# Design review: a minibinder for a Bifidobacterium regulator

The starting design is a helical minibinder of 93 residues that rests its second and third helices against a putative transcriptional regulator from Bifidobacterium coryneforme, possibly a single domain of that protein.

Target sequence: MKPELSEHRPEGLVKIANTLLEKQMNESVRGIFPELTGPQFVIVYYLYEHDGLEVTQKAVSDRFRLSHPTVRGIVKRLVKAGWLTAEPQVDDRRQMVLILTDRARADLTSHRTEVRHALQATGELALKGFSDQESRQLINYLERIIGNMES

Starting design: HNEEFSREEVLEQGEKVKATTERLMERLPRMSLRELGGVARYLKRSNRLLKRFREQYFDSEDDAVLEFIMARSRLLFRALRAARRAILERRRQ

Computed backbone of the complex, before any changes:
């Protein structure tokens, strides 16, 4: 933990907010899928949202701004645990396509309402008291920060 | 905010896509390279349509329609991979 960032500067506040949001999300989904870590759940749920679309390890790395070794490690553990398979992309066999197993898909579908409520509850708690205009402006500001850091 | 596609449109278009895809897959082994290219283009276009349906219905209360959409998306995913493999095989002949 690096507590030296100022709590009164935007970058310090973003770090604190992220830590608290992650804690809330992990607590919310822990009772639903106790066998998944936070990062594992995020990737599995992303694949569920995009079920039927071709999602590669590279796409996951890009989407979550995670290193290739980090994603590869998470994927390897998810494959071993029976949540997904990895297959070479037909047109470029160096790329691995990630596919949910039938069991994983069934588990996610059977808990879809619980997961949706948990994710919604986290977002609603974070934005309690915000007007619609304030929420849209916050999103805009966060997207601008992200853009600046990736330029 | 508002739905772009009605429930009826989704079911109707999804059934058409499923039926067409199944017919194309049955003929796949006998298709020329040119015909396979057309199949791949059709499957890509259809997949984009199903993606729009999924985006609209993913957070809705209608689980049955969402599962209907996702099942068709998975069919298209498998079909597109099969068509691409057939194209590669034809090129090697």
């Amino acid at each position: 933990m690096k507590p030296e960032l100022s709590e009164h500067r935007p970058e310090g506040l973003v770090k604190i907010a992220n830590t608290l949001l992650e804690k809330q999300m992990n607590e919310s989904v822990r009772g639903i899928f106790p066998e998944l870590t936070g990062p594992q759940f995020v990737i599995v749920y992303y694949l569920y949202e995009h079920d039927g679309l071709e999602v590669t390890q590279k796409a996951v790395s890009d989407r979550f701004r995670l290193s290739h070794p980090t994603v590869r490690g998470i994927v390897k553990r998810l494959v071993k645990a029976g949540w997904l398979t990895a297959e070479p992309q037909v047109d470029d066999r160096r790329q691995m396509v990630l596919i949910l197993t039938d069991r994983a898909r069934a588990d996610l579908t059977s808990h879809r309402t619980e997961v949706r409520h948990a994710l919604q509850a986290t977002g609603e708690l974070a934005l309690k008291g915000f007007s619609d205009q304030e929420s849209r402006q916050l999103i805009n500001y966060l997207e601008r920060i992200i853009g600046n850091m990736e330029s | 905010h508002n739905e772009e596609f009605s429930r009826e449109e989704v079911l109707e278009q999804g059934e058409k896509v499923k039926a067409t895809t199944e017919r194309l897959m049955e003929r796949l082994p006998r298709m020329s390279l040119r015909e396979l290219g057309g199949v791949a283009r059709y499957l890509k276009r259809s997949n984009r349509l199903l993606k729009r349906f999924r985006e609209q219905y993913f957070d809705s209360e209608d689980d049955a329609v969402l599962e209907f959409i996702m099942a068709r998306s998975r069919l298209l995913f498998r079909a597109l991979r099969a068509a691409r493999r057939a194209i590669l095989e034809r090129r090697r002949q």

All structures and binding outcomes here are computed, and none is measured.

At one end of the site, binder Phe58 lies against target Tyr45, Tyr48 and Glu49, while binder Ser60, Asp63 and Leu66 gather around target Arg112. In the middle, binder Phe77 covers target Gly52, Leu53, Glu54, Val97 and Ile99. At the far end, binder Arg81 and Arg84 meet the acidic residues near target Val90.

## Around target Arg112 and Val90

Round 1 makes D63L + L66A in helix 3, for a predicted loss against the starting design. Binder Asp63 forms a salt bridge with target Arg112 and Leu66 packs against it, whereas both replacements only graze it. Binder Ser60 also loses its backbone hydrogen bond to that arginine, and Arg81 loses contact with target Pro88 and Val90. Leaving Arg112 poorly partnered is a likely cause, though the two changes cannot be separated.

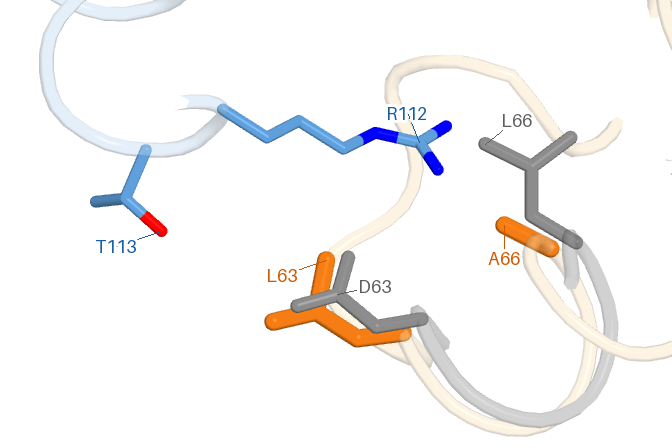
D63L + L66A beside target Arg112 and Thr113, with old side chains in gray, new ones in orange and target residues in blue. Each close-up shows one of several predicted models, with close polar atoms joined by dashes; the discussion ignores those that don't recur across predictions.

In round 2, L88I leaves the prediction about level and is not kept. Either side chain, near the end of helix 3, rests on target Val90, so this hydrophobic contact appears to tolerate a different branching pattern.

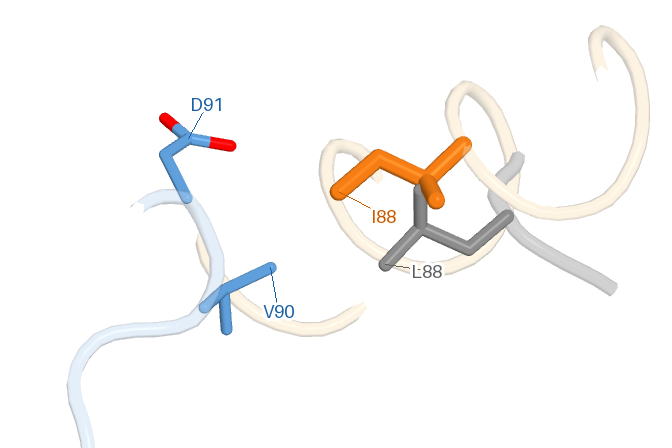
L88I with target Val90 and Asp91.

Y57A, in round 3, comes out behind in the prediction. Binder Tyr57, in helix 2, only brushes target Arg112, and alanine makes no lasting contact. Yet binder Phe58 loses its packing on target Glu49, and Ser60 its hydrogen bond to Arg112. The tyrosine may help position these neighbors.

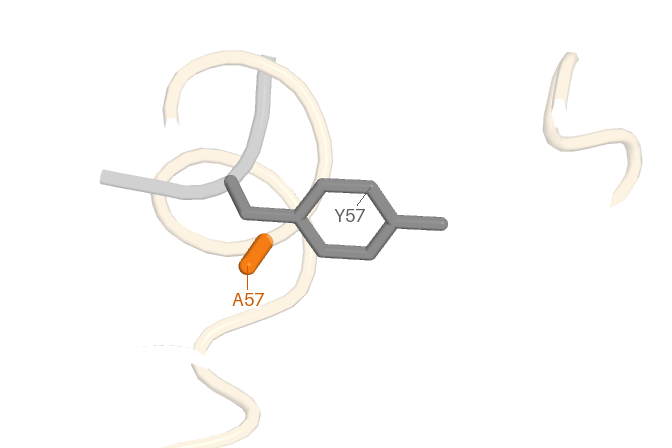
Y57A, with no target residue near enough to be drawn.

Round 4 tries D59Y, a predicted gain that becomes the running best. In the loop between helices 2 and 3, binder Asp59 hardly reaches target Arg112 and Arg116. Tyrosine hydrogen-bonds to target Glu49 and packs against Arg116 and Leu119. Its larger, partly hydrophobic side chain probably covers surface that aspartate leaves open.

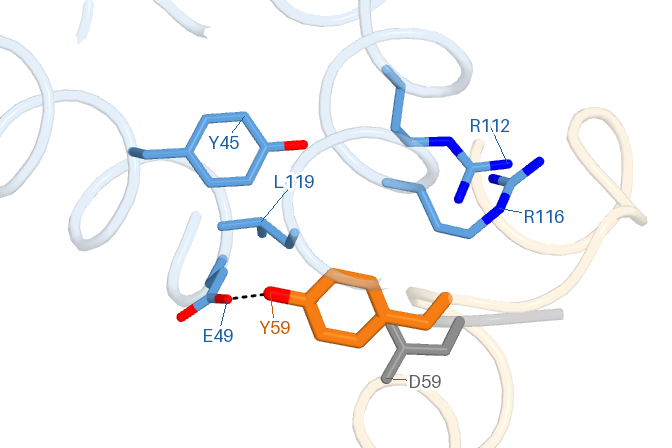
D59Y among target Tyr45, Glu49, Arg112, Arg116 and Leu119.

## Helix 3 and the approach to it

S73H + R81V brings a large predicted loss in round 5. Binder His73 packs on target Gly52 and Leu53, where serine makes only glancing contact. Val81, however, gives up arginine's salt bridges to target Glu54 and Glu87 and its hydrogen bond to the Pro88 backbone. Binder Phe77 also slips off target Val97 and Ile99, and Arg84 off Val90. Lost charge pairing, crowding at position 73, or both could be responsible.

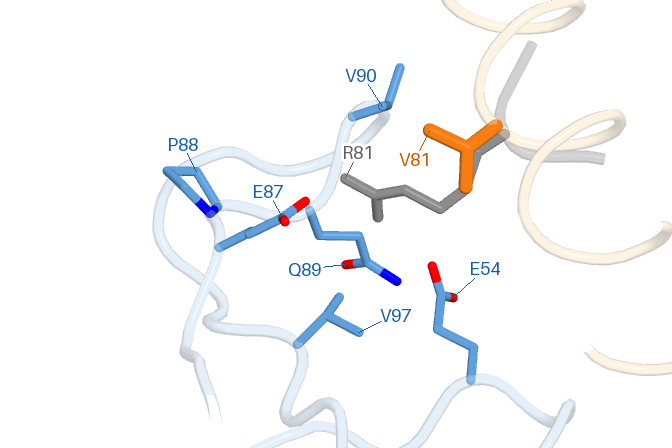
R81V with target Glu54, Glu87, Pro88 and Val90.

Round 6, Y59G + F77R, falls far behind in the prediction. Glycine removes binder Tyr59's hydrogen bond and packing. Arg77 still meets target Gly52 and Ile99, but loses the phenyl ring's contacts with Leu53, Glu54 and Val97 and brings positive charge near target Arg105. Binder Lys51 and Arg54 lose contacts too. Arginine seems ill suited to this largely hydrophobic patch, although the glycine may share the blame.

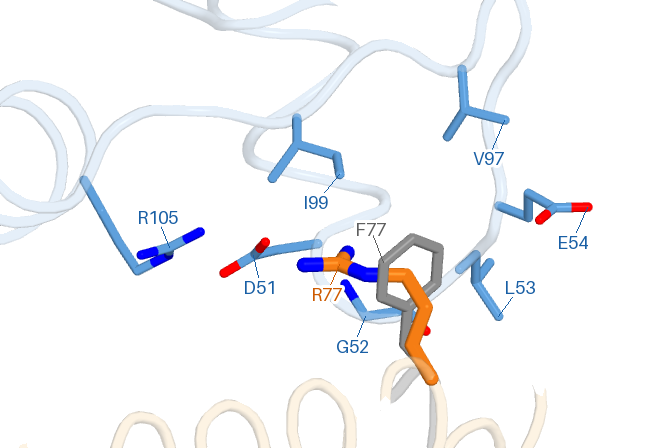
F77R against target Gly52, Leu53, Val97, Ile99 and Arg105.

With E61I + R74K, round 7 is a large predicted loss, and the binder cannot be placed reliably. In the running best, binder Glu61 pairs with target Arg116, and binder Arg74 pairs with target Asp51 while lying against Arg105. Isoleucine cannot form a salt bridge, and lysine keeps the charge but lacks arginine's flat, branched tip. Which matters more is unresolved.

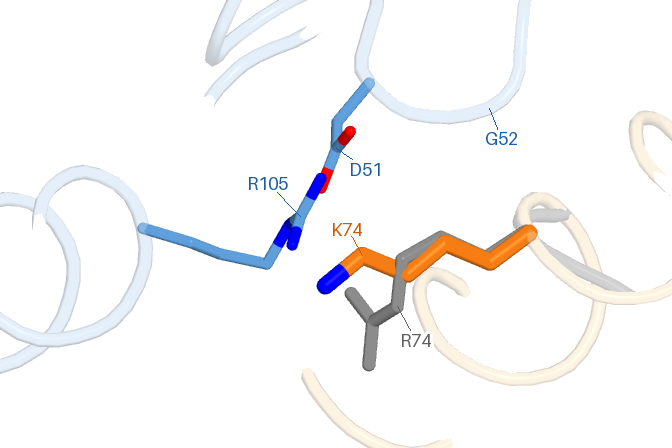
R74K laid onto the earlier design's pose, near target Asp51, Gly52 and Arg105.

The prediction drops sharply for F58R + R84E in round 8. Binder Arg58 keeps the backbone hydrogen bond to target Arg112 and gains a salt bridge to Glu49, but surrenders the packing on Tyr45 and Tyr48. Binder Tyr59 stops bonding to Glu49. Meanwhile, Glu84 replaces salt bridges to target Glu54 and Asp91 with a like charge beside Glu54. One new ion pair apparently cannot offset the combined damage.

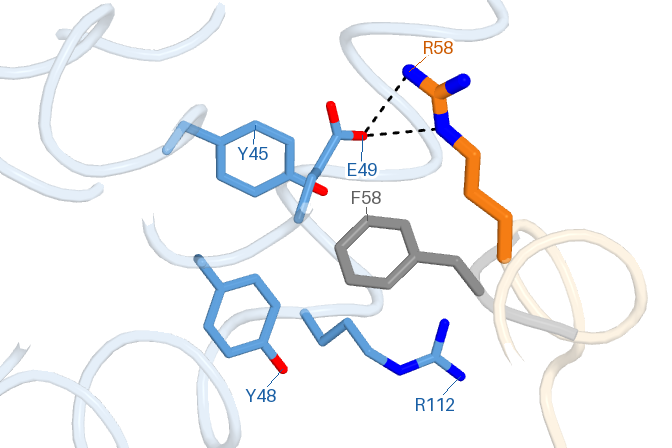
F58R with target Tyr45, Tyr48, Glu49 and Arg112.

Round 9 combines Y59F + F77D and comes out far behind in the prediction, with no trustworthy binding arrangement. Phe59 keeps the ring but lacks the hydroxyl that bonds to target Glu49. Asp77 would put a short, negative side chain by target Val97, Ile99 and the acidic Glu54. That looks the harsher change, but neither is tested alone.

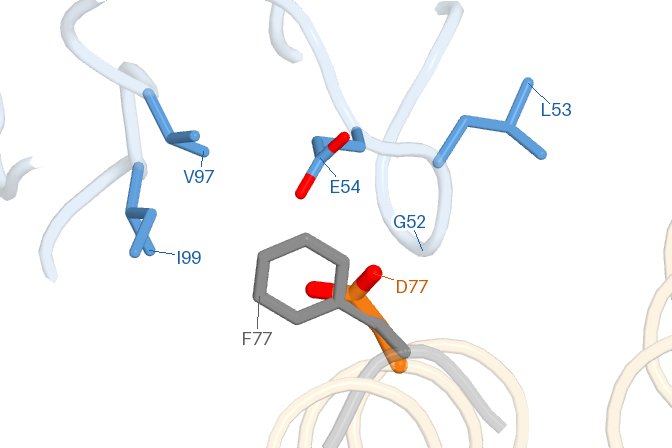
F77D with target Gly52, Leu53, Glu54, Val97 and Ile99.

S73W alone, in round 10, gives a large predicted loss and again leaves the binder's placement uncertain. Binder Ser73 sits just off target Asp51 and Gly52. There is probably too little room for tryptophan against this loop, a reading consistent with the earlier histidine variant.

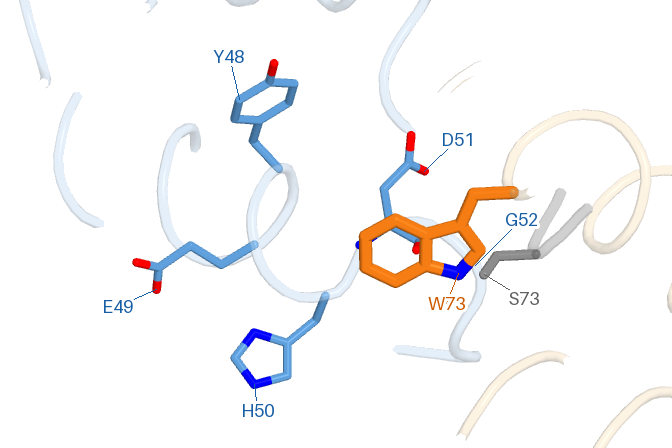
S73W beside target Tyr48, Glu49, His50, Asp51 and Gly52.

## From target Tyr48 to Leu53, and across to Arg112

In round 11, N47Q + R54A comes out ahead in the prediction and becomes the running best. Both changes lie in helix 2. Binder Asn47 scarcely reaches target Gly52 and Leu53, while the longer glutamine hydrogen-bonds to the Gly52 backbone and packs on Leu53. Ala54 abandons arginine's hydrogen bonds to the backbone of target Glu49 and Asp51, so those appear dispensable here. The gain belongs to the pair.

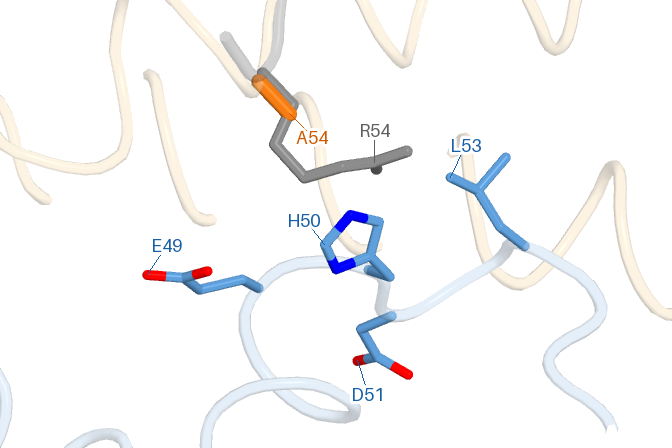
R54A near target Glu49, His50, Asp51 and Leu53.

Y59G + D63E makes round 12 a large predicted loss. Glycine again strips away binder Tyr59's contacts. Glu63 retains aspartate's charge but not its salt bridge, only skimming target Thr109, Ser110 and Arg112. Farther off, binder Met70 loses target Asp51, and Arg84 loses Glu54 and Val90. Side-chain length may matter at position 63, though the glycine confounds that reading.

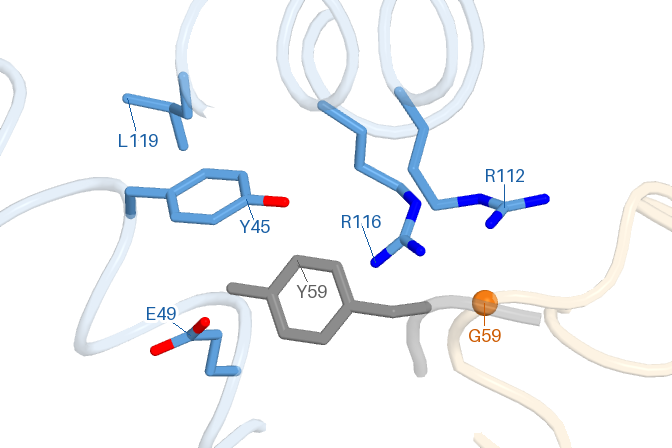
Y59G with target Tyr45, Glu49, Arg112, Arg116 and Leu119.

Round 13 introduces E67Q + M70L in helix 3, and the predicted gain makes it the running best. Binder Glu67 has no persistent target contact, whereas glutamine hydrogen-bonds to target Tyr48 and packs on Thr109. Leu70 keeps methionine's contact with target Asp51 but not with Tyr48. A neutral amide may settle here more easily than a carboxylate, though the leucine could also contribute.

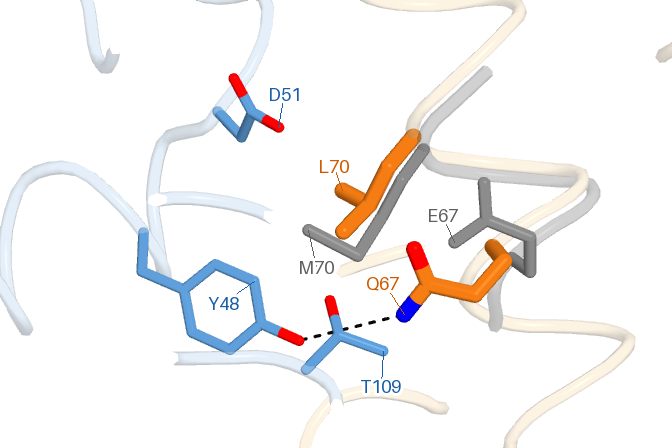
E67Q + M70L with target Tyr48, Asp51 and Thr109.

## The binder's loops and helix 1

S32N + E61D, in round 14, comes out behind in the prediction. Binder position 32, in a loop, has no regular target contact with either residue. Binder Glu61 now packs on target Arg116, and aspartate forms a salt bridge there instead. Binder Tyr59 regains its hydrogen bond to target Glu49, which the running best lacks, but Ser73 loses its packing on target Gly52 and Arg84 its salt bridge to Glu54. These mixed shifts do not clearly explain the loss.

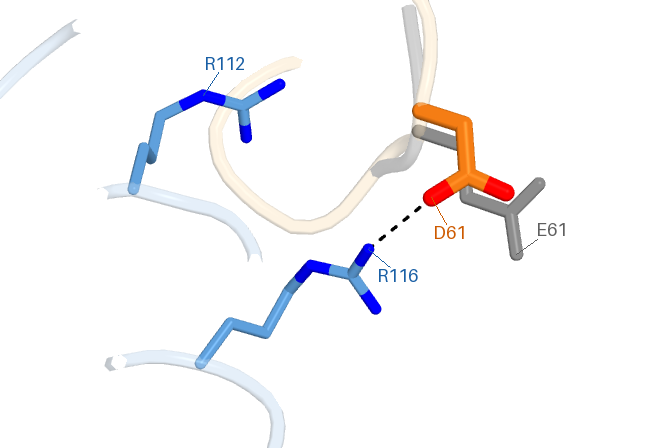
E61D beside target Arg112 and Arg116.

Round 15 tests E12A, which is essentially neutral in the prediction and is not kept. Neither residue at this helix 1 position makes sustained contact with the target, which fits the result.

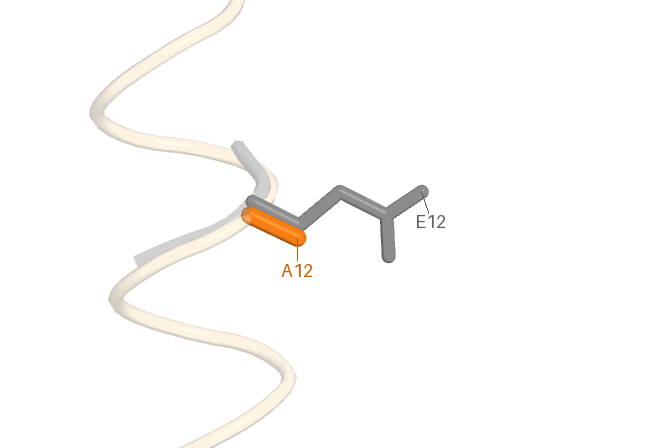
E12A, with no target residue within drawing range.

## The resulting complex

The best design overall is that of round 13, carrying N47Q + R54A + D59Y + E67Q + M70L. It comes out far ahead of the start in the prediction, with a confidently modelled interface. In that model, binder Gln47 retains its packing on target Leu53 and Tyr59 its packing on Leu119, but neither shows its earlier hydrogen bond.

Final design: HNEEFSREEVLEQGEKVKATTERLMERLPRMSLRELGGVARYLKRSQRLLKRFAEQYFYSEDDAVLQFILARSRLLFRALRAARRAILERRRQ

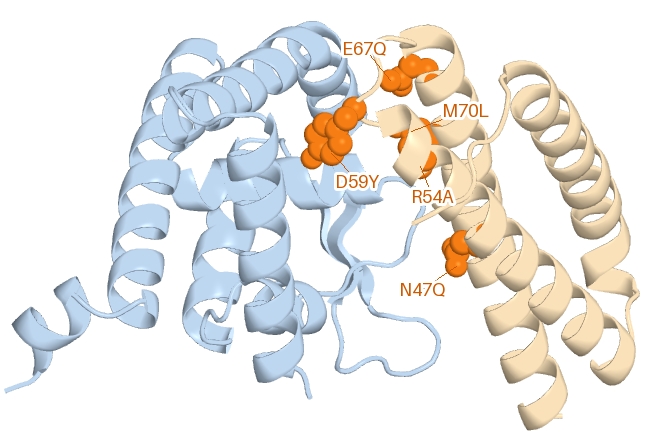
The final complex, with the target in pale blue, the binder in pale orange and side chains that differ from the start as orange spheres.

## What this target wants

The predictions favor aromatic packing along the site: binder Phe58 on target Tyr45 and Tyr48, Tyr59 on Leu119, and Phe77 over Leu53, Val97 and Ile99. Tyr59 has support from a single change, as does keeping Tyr57, whose role seems indirect.

They also favor matched charges, although that evidence comes from paired changes. Binder Asp63, backed by Leu66, meets target Arg112, and Glu61 lies against Arg116. Binder Arg74 pairs with target Asp51, while Arg81 and Arg84 serve the acidic cluster of Glu54, Glu87 and Asp91. Glutamines at binder positions 47 and 67, alongside Ala54 and Leu70, suit the target's Tyr48 to Leu53 stretch. Position 88 accepts leucine or isoleucine.

The modelled results argue against bulk at binder position 73 and, less directly, against charge at 58 or 77, glycine at 59, and removing or reversing the positive charge at 81 or 84. Even swaps that preserve charge at 61, 63 and 74 appear only in designs with predicted losses, so they call for caution.